A glutamate projected from a helix at the binding site of the target, a bacterial four helix bundle protein, with lysines nearby and a loop leading into a nonpolar patch on another helix. No experiments informed this comparison of nanobody variants; the structures and binding effects alike were computed.

Target sequence: MNFEHLDVWKRSVKLSCEIYKSTANLKDYGFRDQLTRSALSVPSNIAEGVCRESFKEKSRFIDIARASLGEARTQIYIGDEIGYLPKGISQVWVLETKELAAMLTSLKNRFDSA

Starting nanobody: EVQLVESGGGLVQPGGSLRLSCAASGRDIDDLNMAWYRQAPGKGRELVAGITFGDFTSYADSVKGRFTISRDNAKNTLYLQMNSLRPEDTAVYYCAAVEGFEPGGDIGDPDDWDYWGQGTLVTVSS

Here is the predicted structure of the unmutated complex.
């Protein structure tokens, strides 16, 4: 299975790239590193899951990707509250993380029923 | 230096459609955050729609479902498709761009945008 064709992977890559570029000027390196790492972990774990042979392992990595979305969403809420993230854009990121999580839940269910 | 030139404004009846264009020069728009703002007579500039360099879009509540922001990187042009136009949409529409927001920047704050076009007038009237 080619993970590059999955919409959930494409959109998570796009979100990760957006977050990296939007936080490049942030001087709180600890926060920036945590958020970018959490966002990067999403497409990374999707790809790793798809590349595994067993459906049990596929499902496990999709679950890790979902957890990373929860971390990223939390950090986006915090970044918005403390004035680190661009207002009006951060809300769009929150909505995207929720949509991606729903897509990963659907994908995980497919692997669990295989 | 980024230069932005809007076009496509005009007179249109309520319920009608227009497409605004913003031609950019001096820089590729795929590196920029961009937006459409509008200014009605006697009012300040307000955000209509924004698009990030990563194509994440945001819309004012008053235009959601009627307006669509998009861009064509090959033509270096930003667009605003405006459907179901209403008299309250009458305004001068401006194209804006910025490379990146400073921490705490606000897409809805005109002072946080570095580059502006000259504006194009949209009039929605019977």
């Amino acid at each position: 299975m080619n993970f590059e064709h999955l919409d959930v992977w494409k959109r998570s890559v796009k979100l990760s790239c957006e977050i990296y570029k939007s936080t490049a000027n942030l001087k709180d390196y600890g926060f920036r590193d945590q958020l970018t790492r959490s966002a990067l972990s999403v497409p990374s774990n999707i790809a790793e899951g798809v590349c595994r042979e067993s459906f049990k392992e596929k499902s496990r990595f999709i679950d890790i990707a979902r957890a990373s979305l929860g971390e990223a969403r939390t950090q986006i809420y915090i970044g918005d509250e403390i004035g680190y993230l661009p207002k009006g854009i951060s809300q769009v990121w929150v909505l995207e993380t929720k949509e991606l999580a729903a897509m990963l839940t659907s994908l995980k269910n497919r692997f669990d029923s295989a | 230096e980024v230069q932005l030139v809007e076009s496509g404004g005009g007179l249109v009846q309520p319920g009608g459609s227009l497409r605004l264009s913003c031609a950019a020069s001096g820089r590729d728009i795929d590196d920029l955050n961009m937006a459409w703002y509008r200014q009605a007579p006697g009012k300040g500039r307000e955000l209509v729609a924004g698009i990030t360099f990563g194509d994440f879009t945001s819309y004012a509540d008053s235009v959601k479902g009627r307006f669509t922001i998009s861009r064509d990187n090959a033509k270096n042009t930003l667009y605003l498709q405006m459907n179901s136009l209403r008299p309250e949409d009458t305004a001068v529409y401006y194209c804006a761009a910025v490379e990146g927001f400073e921490p705490g920047g606000d897409i809805g704050d005109p002072d946080d945008w570095d580059y502006w076009g000259q504006g194009t007038l949209v009039t929605v009237s019977s």

With each chain numbered sequentially, that glutamate was target Glu18. In the binder's CDR2, Thr52 hydrogen-bonded to it, and Phe53 and Phe56 lay against it. CDR3 followed the target loop, pairing backbone to backbone with its Gly83 and Lys87. All substitutions were in the binder, and each variant was built on and compared with the reference, the best design up to that point.

The variant p.Phe101Gln + p.Ile107Tyr was predicted to bind far worse than the start. Binder Phe101 had rested on target Pro86, and Ile107 on target Gly88 and Ile89. No reliable complex emerged, so a poor match of polar or bulkier groups to this patch was only an inference.

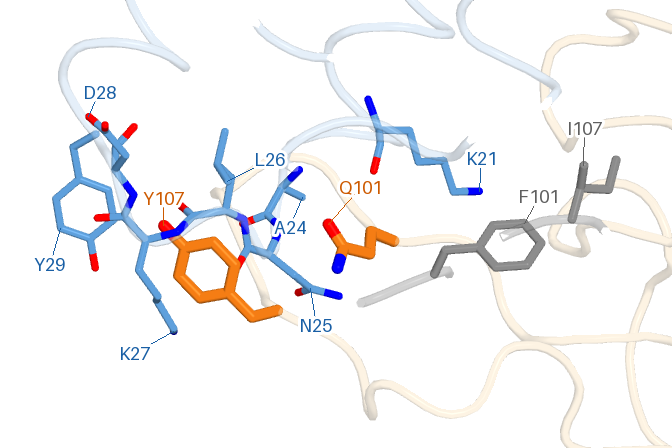
Substitutions p.Phe101Gln + p.Ile107Tyr are overlaid on the reference pose, with old side chains gray, new ones orange and target residues, including Lys21, Asn25 and Leu26, blue. Each close-up shows one of several predicted models, with close polar atoms joined by dashes; some don't hold up in repeat predictions, and the text doesn't count them.

Predicted binding was also far worse for p.Gly104Glu + p.Ile107Pro. The original residues had formed backbone hydrogen bonds with target Gly83 and Lys87, respectively. Proline lacks an amide hydrogen and glutamate is less conformationally permissive than glycine, so either might have disrupted this pairing, although the variant could not be placed reliably.

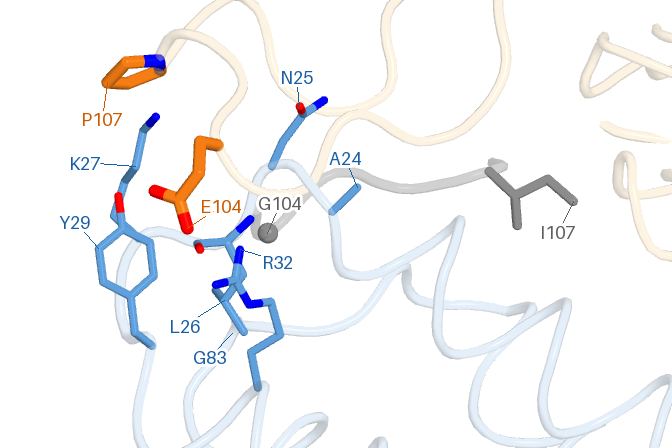
Substitutions p.Gly104Glu + p.Ile107Pro are overlaid on the reference pose near target Leu26, Tyr29 and Gly83.

With p.Phe53Asn + p.Ile107Ser, the nanobody was predicted to bind much worse. Small polar groups replaced side chains that had covered target Glu18, Lys21, Gly88 and Ile89. Lost packing in both binder loops was a plausible cause, but the new geometry remained uncertain.

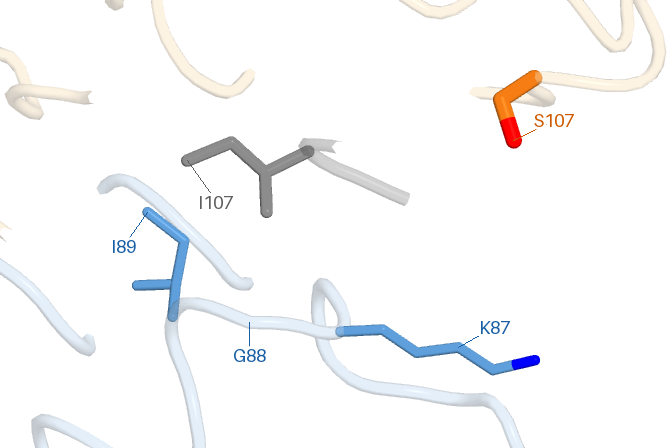
Substitution p.Ile107Ser is overlaid on the reference pose beside target Lys87, Gly88 and Ile89.

The variant p.Asn33Ile + p.Phe53Tyr was predicted to bind far better and became the reference. In CDR1, Asn33 had made no stable contact, whereas Ile33 reached target Ile89. Binder Tyr53 stayed against target Lys21. The new isoleucine pairing may have buried more nonpolar surface, although neither substitution was tested alone.

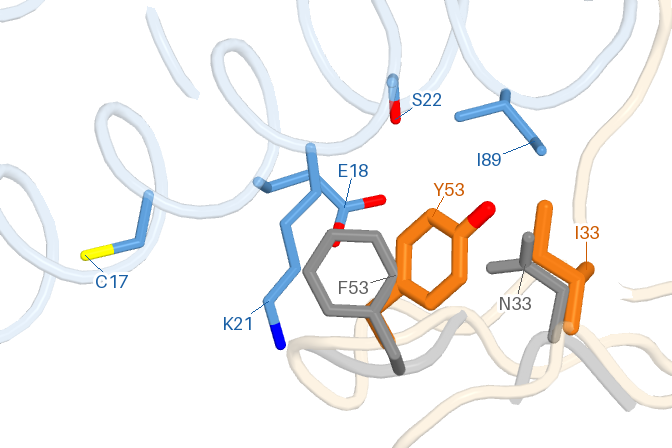
Substitutions p.Asn33Ile + p.Phe53Tyr appear with target Glu18, Lys21 and Ile89.

Adding p.Ser58Leu + p.Gly105Phe gave better predicted binding, and both were carried forward. Binder Leu58 settled against target Gly88 and Val92, which serine had only grazed. Binder Phe105 kept the backbone bond to target Lys87 and laid its ring on Pro86 and Ile89 beside it. Both plausibly extended coverage of the nonpolar patch.

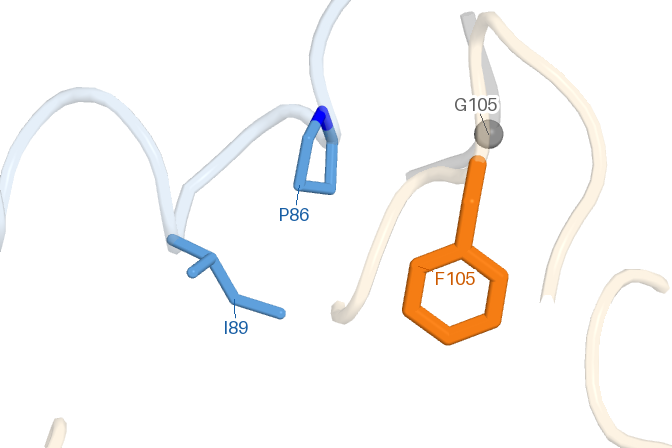
Substitution p.Gly105Phe appears with target Pro86 and Ile89.

The combination p.Tyr53Arg + p.Ile107Trp was predicted to bind far worse. Binder Arg53 traded ring packing on target Lys21 and Ser22 for a hydrogen bond to the Lys21 backbone, perhaps bringing like charges together. Binder Trp107 still touched target Ile89 but lost the backbone bond to target Lys87, suggesting that its bulk disturbed the loop pairing.

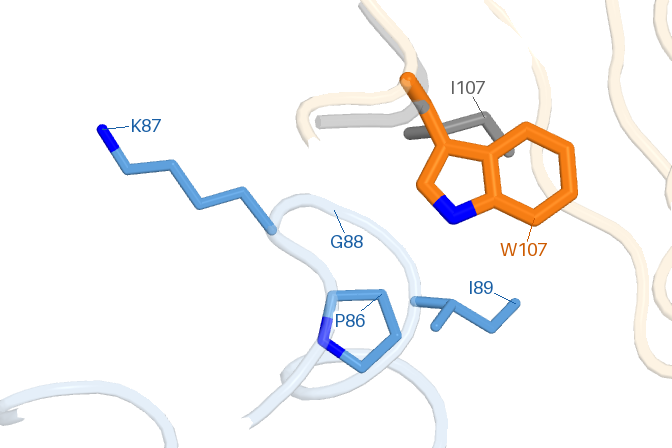
Substitution p.Ile107Trp appears with target Pro86 through Ile89.

For p.Thr52His + p.Leu58Asn, the prediction was worse binding. Binder His52 preserved the hydrogen bond to target Glu18, but nearby Gly54 of the binder lost its own. Binder Asn58 bonded to the backbone of target Gly88 in place of leucine's packing, an exchange that may not have repaid the cost of shedding water.

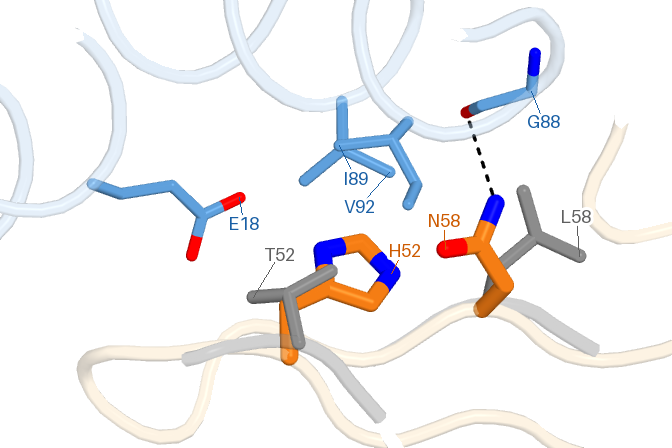
Substitutions p.Thr52His + p.Leu58Asn appear with target Glu18, Gly88, Ile89 and Val92.

The variant p.Thr52Asn + p.Phe56Glu was predicted to bind far worse and yielded no dependable arrangement. Binder Phe56 had spanned target Lys14, Leu15, Glu18, Val92 and Glu96. A carboxylate there would probably forfeit that packing and repel both target glutamates, while replacing binder Thr52 put a hydrogen bond at risk.

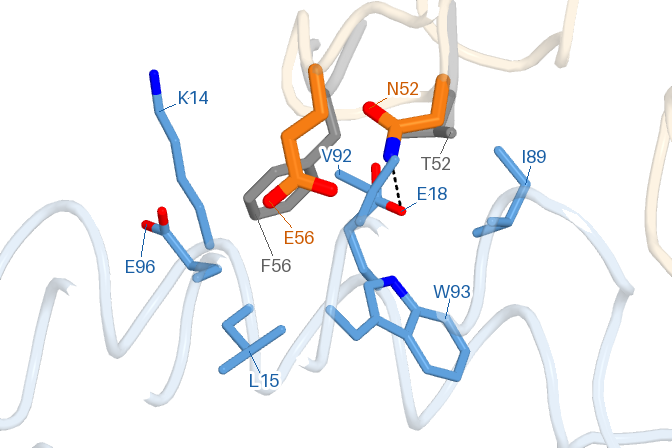
Substitutions p.Thr52Asn + p.Phe56Glu appear with target Leu15, Glu18, Val92 and Glu96.

With p.Gly54Leu + p.Asp106Val, the nanobody was predicted to bind better, and it became the reference. Binder Leu54 retained the backbone bond to target Glu18 and added side-chain contact with Lys14, Cys17 and Glu18 along that helix. Binder Val106 lay against target Lys87, as aspartate had. Added burial could explain the gain, which could not be apportioned between them.

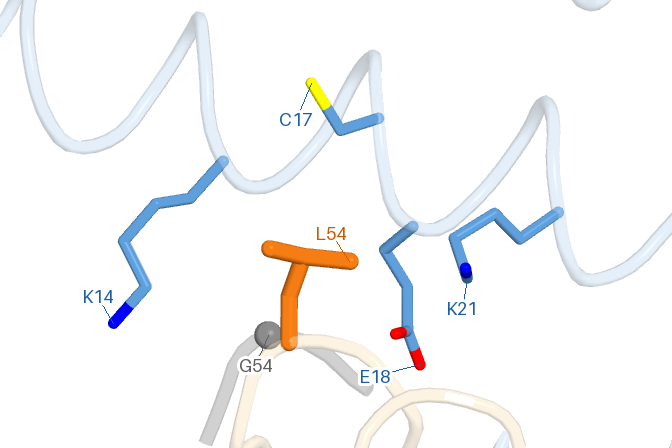
Substitution p.Gly54Leu appears with target Lys14, Cys17, Glu18 and Lys21.

The pair p.Phe101Gln + p.Phe105Trp led to worse predicted binding. Binder Gln101 gained hydrogen bonds to target Ser22 and Asn25 but left target Ile89, which Trp105 of the binder now reached. The polar bonds may have been poor compensation for a buried phenyl ring.

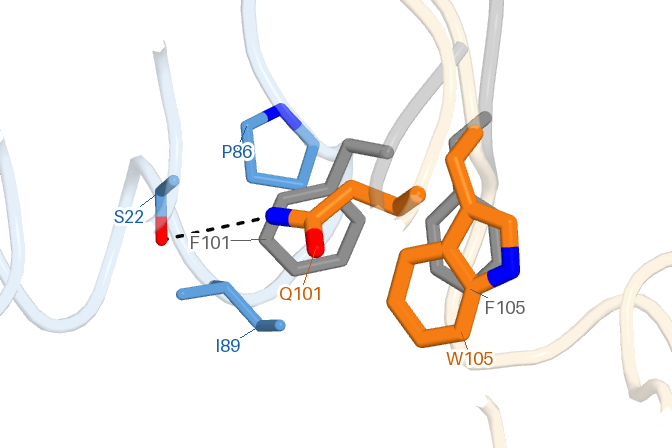
Substitutions p.Phe101Gln + p.Phe105Trp appear with target Ser22, Pro86 and Ile89.

The variant p.Tyr53Asn + p.Phe101Gln was predicted to bind far worse. Both original rings had met target Ser22, with tyrosine also covering target Lys21 and phenylalanine target Pro86 and Ile89. Two amides presumably could not replace that surface, although the model was too uncertain to define their contacts.

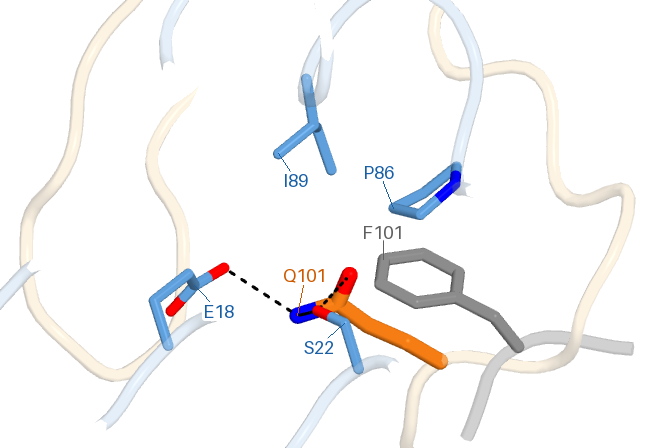
Substitution p.Phe101Gln appears with target Glu18, Ser22, Pro86 and Ile89.

Restoring starting residues through p.Tyr53Phe + p.Phe105Gly made predicted binding worse. The backbone bonds to target Glu18 and Lys87 survived, but binder Phe53 no longer reached target Ser22, and Gly105 offered no side chain to target Pro86. The penalty therefore seemed to come from lost packing.

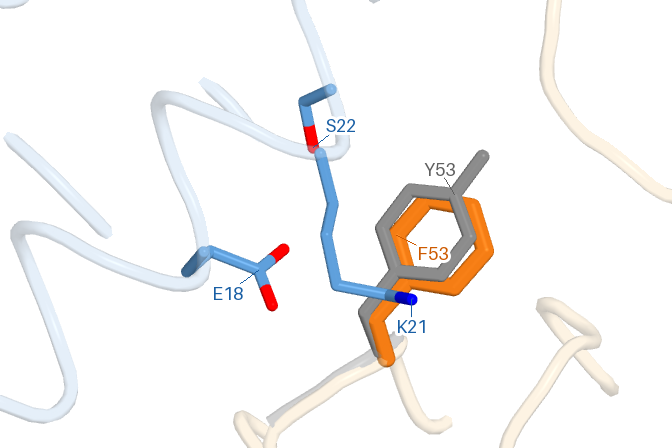
Substitution p.Tyr53Phe appears with target Glu18, Lys21 and Ser22.

For p.Asp31Trp + p.Phe101Trp, binding was predicted to be far worse. Binder Asp31 had formed a salt bridge with target Lys21, which tryptophan could only lean against. Binder Trp101 kept phenylalanine's partners, reached target Trp93 and bonded to the backbone of target Ser22. The lost charge pair, crowding by the larger ring, or both may have outweighed these additions.

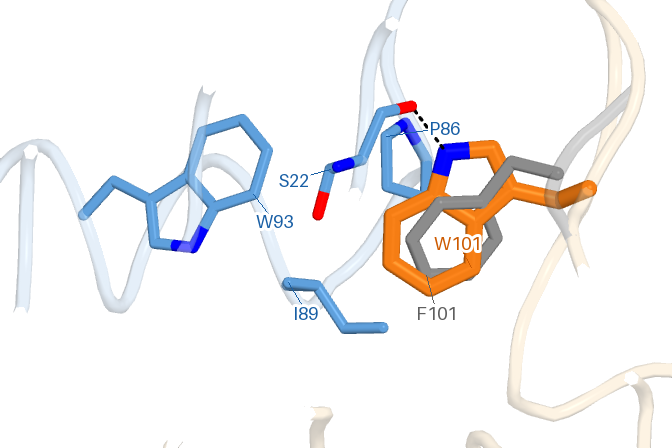
Substitution p.Phe101Trp appears with target Ser22, Pro86, Ile89 and Trp93.

The variant p.Thr57Lys + p.Phe105Trp was predicted to bind about as well as the reference, which was retained. Either residue at binder position 57 merely brushed target Val92, and Trp105 kept phenylalanine's contacts while adding target Ile89. This tolerance suggested that glutamine had caused the earlier loss with p.Phe101Gln + p.Phe105Trp.

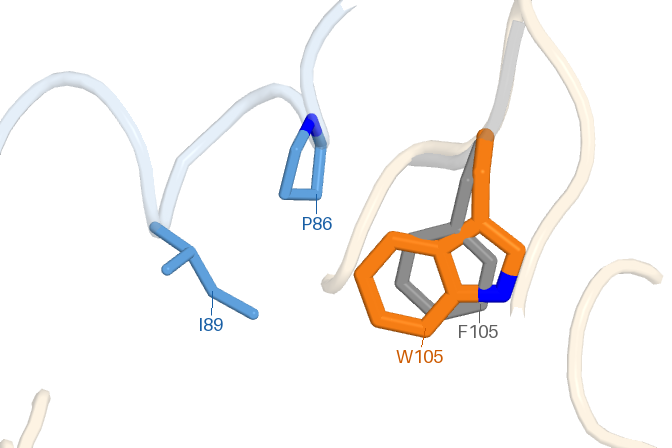
Substitution p.Phe105Trp appears with target Pro86 and Ile89.

Introducing p.Tyr53Phe + p.Val106Ile left predicted binding essentially unchanged, and neither was kept. Binder Phe53 covered target Lys21 and Ser22, and Ile106 remained against target Lys87. The tyrosine hydroxyl thus appeared dispensable, pointing to glycine as the likelier liability in p.Tyr53Phe + p.Phe105Gly.

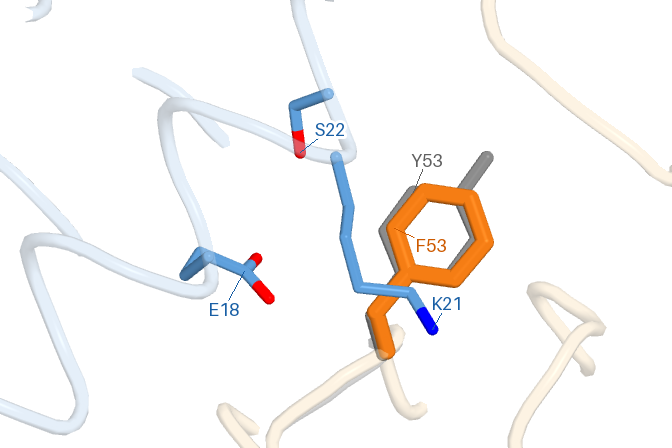
Substitution p.Tyr53Phe appears beside target Glu18, Lys21 and Ser22.

The variant p.Tyr53Gln + p.Pro103Leu was predicted to bind worse. Binder Gln53 scarcely reached target Lys21, whose salt bridge to binder Asp31 disappeared, as did the backbone bonds from binder positions 53 and 54 to target Glu18. Binder Leu103 gained contact with target Tyr84, apparently too little to offset a loosened CDR2.

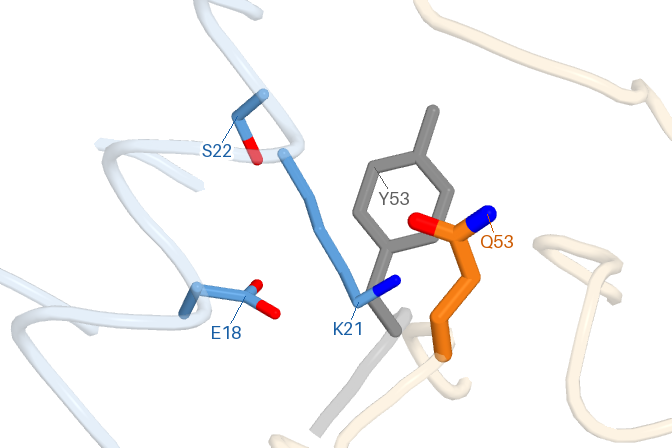
Substitution p.Tyr53Gln appears with target Glu18, Lys21 and Ser22.

The best design overall carried p.Asn33Ile + p.Phe53Tyr + p.Gly54Leu + p.Ser58Leu + p.Gly105Phe + p.Asp106Val. It had a confidently modelled interface and was predicted to bind far better than the start.

Its sequence was: EVQLVESGGGLVQPGGSLRLSCAASGRDIDDLIMAWYRQAPGKGRELVAGITYLDFTLYADSVKGRFTISRDNAKNTLYLQMNSLRPEDTAVYYCAAVEGFEPGFVIGDPDDWDYWGQGTLVTVSS

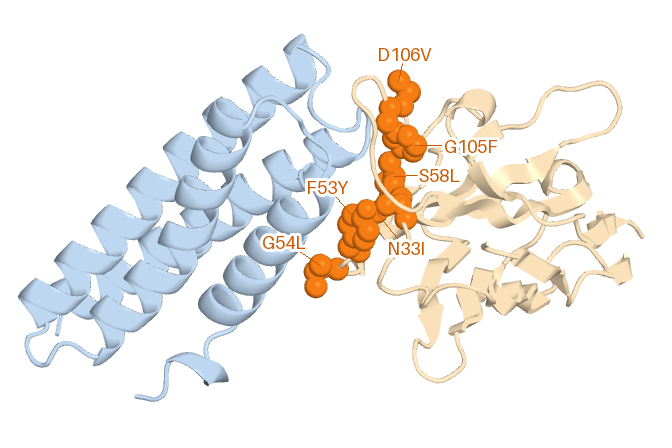
The whole complex shows the target in pale blue and the binder in pale orange, with side chains that differ from the start as orange spheres.

Overall, the predictions favored a binder that surrounded a few polar anchors with nonpolar packing. The anchors joined binder Asp31 to target Lys21, binder Thr52 and the CDR2 backbone to target Glu18, and the CDR3 backbone to target Gly83 and Lys87. Around them, the preferred binder residues were tyrosine or phenylalanine at 53, phenylalanine at 56 and 101, phenylalanine or tryptophan at 105, leucine at 54 and 58, valine or isoleucine at 106, and isoleucine at 107. Binder Ile33 accompanied a large gain, although its contact with target Ile89 was absent from the final model. Because substitutions came in pairs, these individual preferences remained inferences. The predictions disfavored variants that replaced interface rings with polar side chains or glycine, gave up the salt bridge, or put proline, serine or a large aromatic at 107, even where new hydrogen bonds formed.